# Designing a minibinder for an SCP2 domain-containing protein

The target is an SCP2 domain-containing protein from an Actinomycetes bacterium.

Target sequence: MKLNTERLKEIMNADPEFALSSRMWDARLRYRLGDDSFLIVIRNGIVTDIVPAPGLFHEFTADIWAPDEVWSEILAAVPAPLFQDLFPAQFHHGLRITGDLESFYCYYAAVRRTTDLMRQVNNEASRAA

Starting binder: HRFTIEEIEELLKRGGFDKLIRIVRKIIEKYPDIQEDLAKFLYYLLKGGLNPEEIYEIVKSFL

Modelled complex:
């Protein structure tokens, strides 16, 4: 599943809620949308880079994988029950989170806001059409 | 460390977060097999300093 990561970086860095919730957080989040992937690099509330198709040697603090069909449900404009957020999708729909789970859950407000912004990006093309 | 929902509920009760306790119990009633994972999740949300209203809105999505 493809996502416009340049647009995602732009709206994350323009979002006051993301900036507040990711304050003091340094993270490298690898998102795997089926076979497509990107790495969000966060330094103290700022997305410094989103690296497309990160290689084997790109470090990550957390890795979030799901198949295309699960991501399509999560990123729908109005998600079905248990697809609204990563945590319920992990236990009910086969989404997998690995890595530094303490850091990931301690900043989960930022993670949840990132999902909201990914949903906005995914649905902008549909609205424009 | 093993995370139990009873330990989390005691922490929430001492903090006066009764609304959150009630929704956690509803989630466990509906999905009893996620109890340990939910306790772990709640523990780290609390350790990360999320306020009870933020935590409530996060876990409400299970219902």
């Amino acid at each position: 599943m493809k996502l416009n990561t340049e647009r995602l970086k732009e709206i994350m860095n323009a979002d006051p809620e993301f900036a507040l919730s990711s304050r003091m957080w340094d993270a490298r989040l690898r998102y795997r949308l089926g076979d497509d992937s990107f790495l969000i690099v966060i330094r103290n509330g700022i997305v410094t880079d989103i690296v497309p198709a990160p290689g084997l040697f790109h470090e990550f603090t957390a890795d979030i994988w799901a198949p295309d069909e699960v991501w399509s449900e999560i990123l729908a404009a109005v998600p079905a029950p248990l697809f609204q957020d990563l945590f319920p999708a992990q236990f009910h729909h086969g989404l997998r989170i690995t890595g530094d789970l303490e850091s990931f859950y301690c900043y989960y407000a930022a993670v949840r806001r990132t999902t909201d912004l990914m949903r906005q990006v995914n649905n902008e093309a549909s609205r424009a059409a | 460390h093993r995370f139990t929902i009873e330990e989390i509920e005691e922490l929430l009760k001492r903090g006066g977060f009764d609304k959150l306790i009630r929704i956690v119990r509803k989630i466990i009633e509906k999905y009893p097999d996620i109890q340990e994972d939910l306790a772990k999740f709640l523990y780290y949300l609390l350790k990360g300093g999320l306020n009870p209203e933020e935590i409530y809105e996060i876990v409400k999505s299970f219902l």

Nothing here is measured: all structures and effects on binding are a model's predictions.

## The binder's helices

The first mutant is L38F+S61D, in binder helices 3 and 4. The starting binder has no reliable placement on the target, so neither old residue has known partners. In this model, the pair appears to improve binding, and it becomes the working design. F38 rests on target F87, while D61 touches target Q84 and forms a salt bridge with target R112. Ring packing and charge pairing may both help.

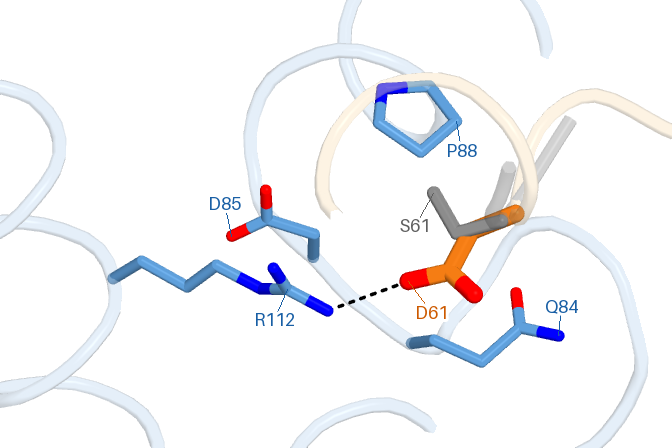
S61D near target Q84, D85, P88 and R112, with the old side chain gray, the new one orange and target residues blue. Here and below, any dashes link polar atoms that lie close in one sampled model; the discussion ignores those that don't recur across predictions.

I21A+F62M changes I21, which has no consistent target contact from helix 2, and F62, which lies against target F87 and P88 from helix 4. This sequence is predicted to bind more tightly and is kept. A21 makes no lasting contact, and M62 retains the ring's partners. Binder D61 loses its contacts with target Q84 and R112, and binder E57 loses a backbone hydrogen bond to R112, so the contacts do not explain the gain.

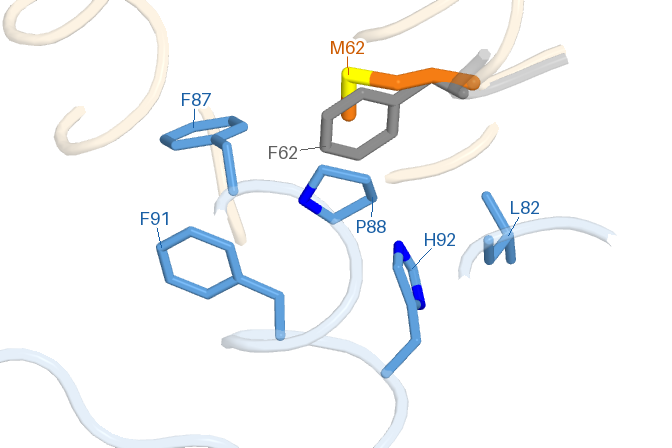
F62M near target L82, F87, P88, F91 and H92.

## Helix 3 and the target's aromatic residues

D37N+F41M alters two helix 3 residues: D37 touches target F91, and F41 nestles among target F87, Y105 and Y108. The mutant is expected to associate far less readily than the working design and is dropped. The model can no longer place it reliably. Losing a ring among rings is a plausible cause, but this pair cannot separate that from the lost charge.

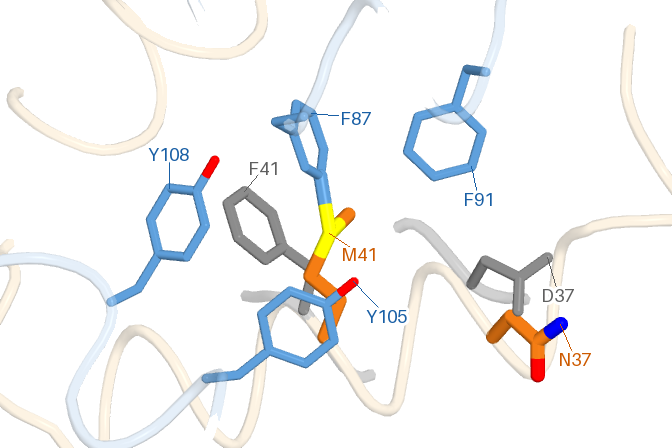
D37N+F41M near target F87, F91, Y105 and Y108.

In D33E+L45M, loop residue D33 has no regular partner, and helix 3 residue L45 leans on target Y108. The pair appears to leave the binder better at binding in the model, and is carried forward. E33 gains no steady contact, but M45 reaches target F87 and Y105 as well as Y108. Binder F38 and F41 pick up target F91, F41 trades target Y108 for L101, and binder Y44 leaves target C106. Methionine's flexible reach may suit this aromatic surface, though neither mutation is tested alone.

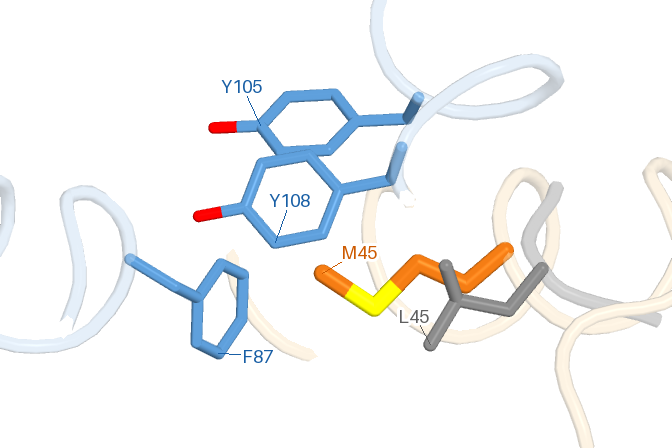
L45M near target F87, Y105 and Y108.

F41M+K60H replaces F41, now touching target F87, Q90, F91, L101 and Y105, and K60, a helix 4 residue without a steady partner. The sequence is predicted to bind far more loosely and is set aside. M41 keeps F87, F91 and Y105 but misses Q90 and L101, while H60 finds no partner. Binder E54, I58 and D61 also lose contacts with target R112, D85 and P81, respectively. A slimmer residue at 41 may unsettle the neighbouring helix.

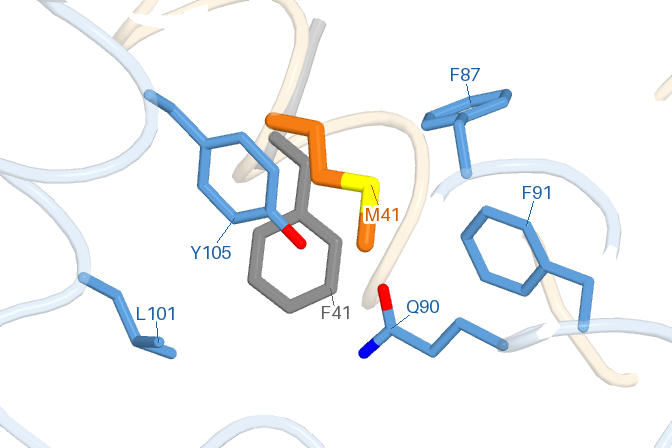
F41M near target F87, Q90, F91, L101 and Y105.

L50V+M62S changes loop residue L50, against target Y108 and A109, and M62, by now against target L82, P88, F91 and H92. This mutant is expected to associate far less readily and is not kept. Its position on the target becomes uncertain. Both replacements are shorter and serine is polar, so either could leave a hydrophobic patch uncovered.

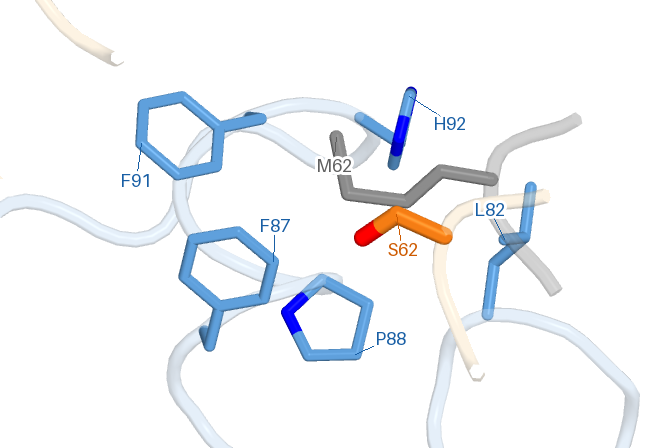
M62S near target L82, F87, P88, F91 and H92.

M45Y acts alone on the methionine spanning target F87, Y105 and Y108. In this model, it appears to make binding far better, and it joins the working design. Y45 touches only Y108. Binder F41 returns to Y108 and leaves target F91 and L101, and binder F38 also leaves F91. Binder D61 now meets target L82 and hydrogen-bonds to its backbone. A broad ring against Y108 probably seats the helices better, despite having fewer partners than methionine.

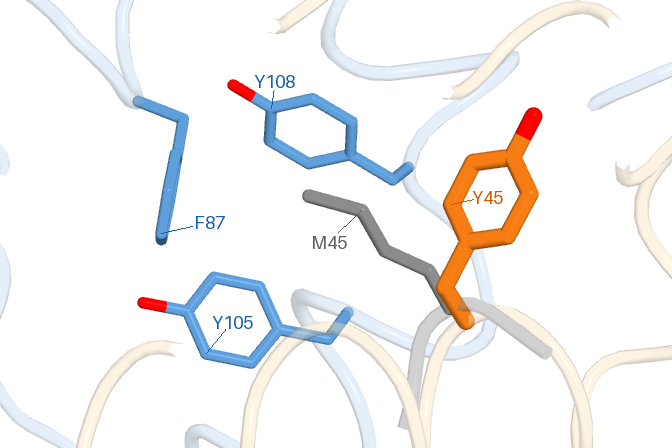
M45Y near target F87, Y105 and Y108.

## Helix 2

E29N removes a charge from a helix 2 residue with no consistent target contact. The sequence is predicted to bind about as tightly as before, so E29 stays. N29 is likewise without a partner, which probably explains the indifference.

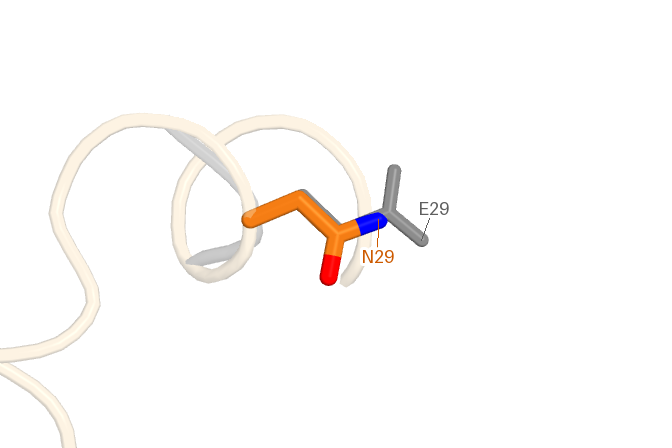
E29N, with no target residue near enough to draw.

## Position 41 and its neighbours

F41M now comes by itself, replacing the ring against target F87, Y105 and Y108. The mutant is expected to associate far less readily and is discarded. No dependable binding arrangement remains, and here the loss belongs to F41M alone. Methionine is hydrophobic too, so the site probably needs phenylalanine's flat, rigid shape.

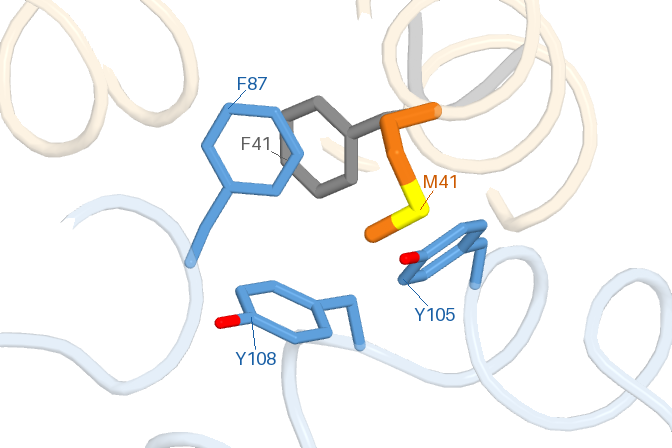
F41M near target F87, Y105 and Y108, with the mutant overlaid on the working design's pose.

F38L+F41M removes that same ring along with F38, its fellow contact on target F87. In this model, the pair appears to leave binding far worse, and it is dropped. The binder has no settled placement. Since F41M suffices for that, we learn little about leucine at 38.

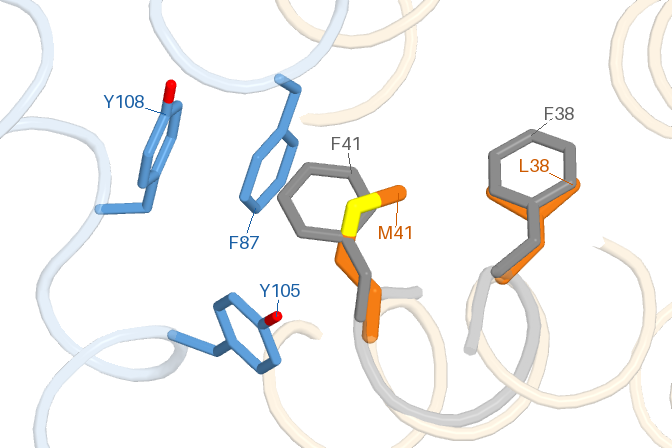
F38L+F41M near target F87, Y105 and Y108.

F41M+I58V also shortens helix 4 residue I58, which touches target D85, Y108 and R112 and makes a backbone hydrogen bond with target Q84. The sequence is predicted to bind far more loosely and is not retained. Its contacts cannot be trusted. Valine might fill the space less well, but F41M masks any such effect.

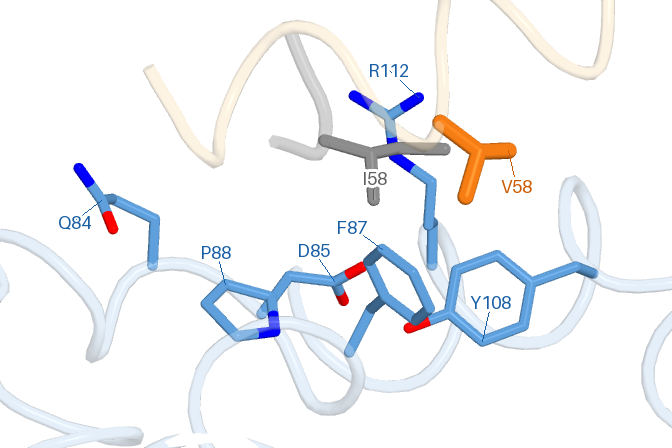
I58V near target Q84, D85, F87, P88, Y108 and R112.

D37S+F41M combines the change at 41 with a smaller, neutral replacement for D37, which lies on target F91. This mutant is expected to associate far less readily, and the working design stands. The model again finds no convincing fit. Neither serine nor asparagine at 37 makes up for the missing ring.

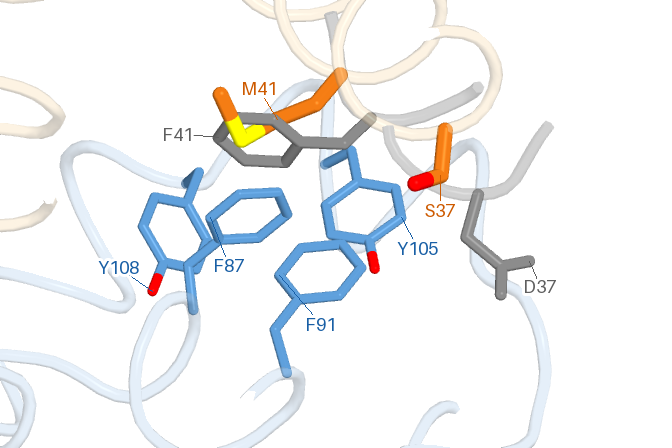
D37S+F41M near target F87, F91, Y105 and Y108.

## Along helices 3 and 4

Y43K+E54F changes Y43, without a steady partner in helix 3, and E54, which forms a salt bridge from helix 4 to target R112. In this model, the pair appears to worsen binding, and it is left behind. K43 gains no partner and F54 only grazes R112, although binder Y44 picks up target L101. The lost charge pair is the likeliest cause, but Y43K may contribute.

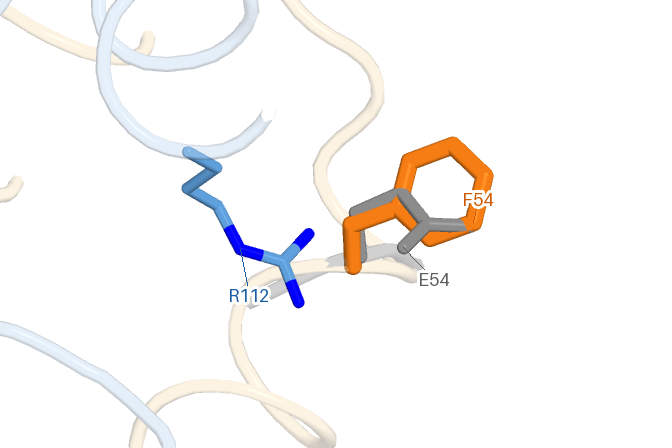
E54F near target R112.

Y45Q exchanges the tyrosine on target Y108 for an amide. The sequence is predicted to bind far more loosely, so Y45 stays. The binder loses its well-defined placement. Leucine, methionine and tyrosine all offer Y108 nonpolar surface, and glutamine probably offers too little.

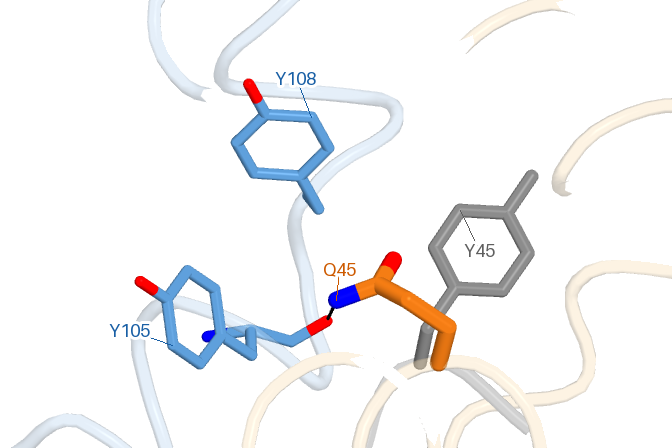
Y45Q near target Y105 and Y108.

F41M+D61Y changes the ring at 41 together with D61, which touches target P81 and L82 and hydrogen-bonds to the L82 backbone. The mutant is expected to associate far less readily and is dropped. It cannot be placed with confidence. A ring at 61 does not rescue F41M, and its own effect remains unknown.

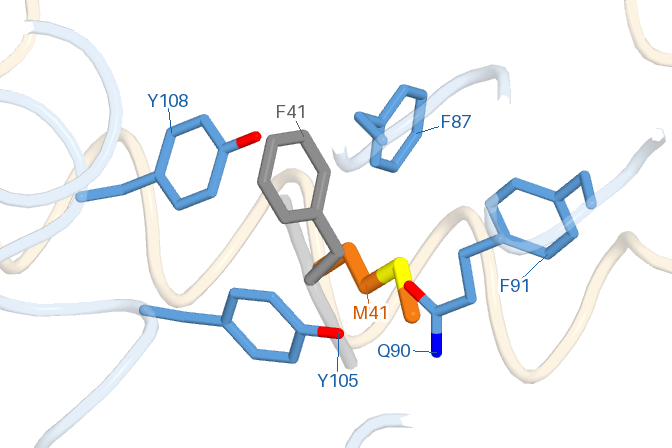
F41M near target F87, Q90, F91, Y105 and Y108.

E57D shortens a helix 4 residue that makes a backbone hydrogen bond with target Q84. In this model, binding appears no better or worse, and E57 is retained. D57 lacks that bond and just brushes target R112, suggesting that the bond is dispensable.

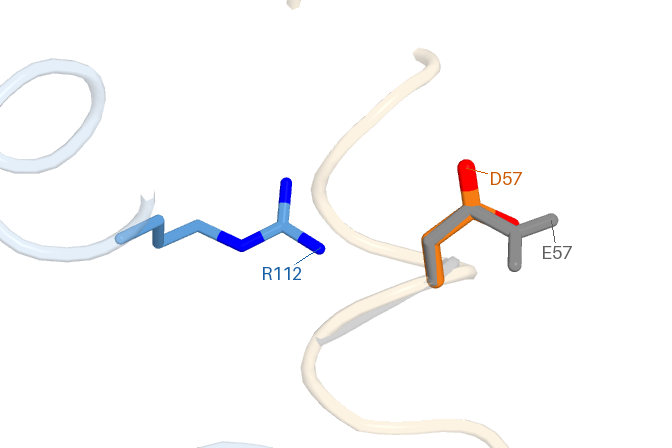
E57D near target R112.

## The whole interface

The best design is the one reached with M45Y. Relative to the start it carries I21A+D33E+L38F+L45Y+S61D+F62M, and it is predicted to bind far better, with a confidently modelled interface.

Final binder: HRFTIEEIEELLKRGGFDKLARIVRKIIEKYPEIQEDFAKFLYYYLKGGLNPEEIYEIVKDML

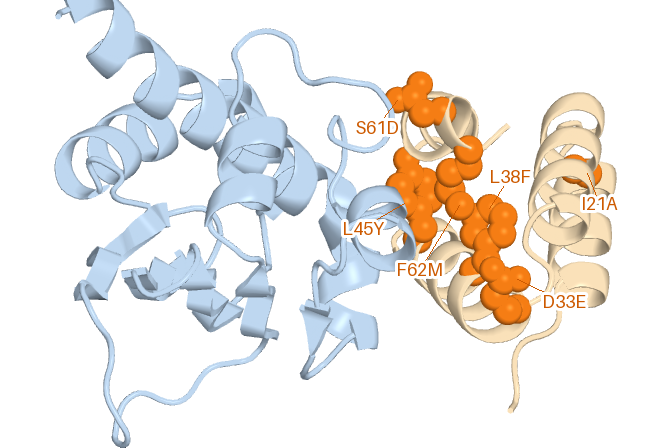
The final complex, with the target pale blue, the binder pale orange and side chains that differ from the start as orange spheres.

The predictions favor aromatic side chains on binder helix 3, facing target F87, Y105 and Y108. Single mutations support phenylalanine at 41 and tyrosine at 45, while F38 adds another ring against F87.

Around them, the favored design places hydrophobic binder residues: L50 on target Y108 and A109, I58 on target Y108, V59 on target F87, and M62 on target F87 and P88. At the edges, binder E54 pairs with target R112, binder K47 pairs with target E102, and binder D61 bonds to the target's L82 backbone. These assignments are less certain, resting on paired mutations or on modelled contacts alone.

Binder positions 29 and 57 tolerate the conservative changes tried. The predictions argue most clearly against methionine at 41 and glutamine at 45, and more tentatively against shrinking 50 and 62 together or giving up the acid at 54.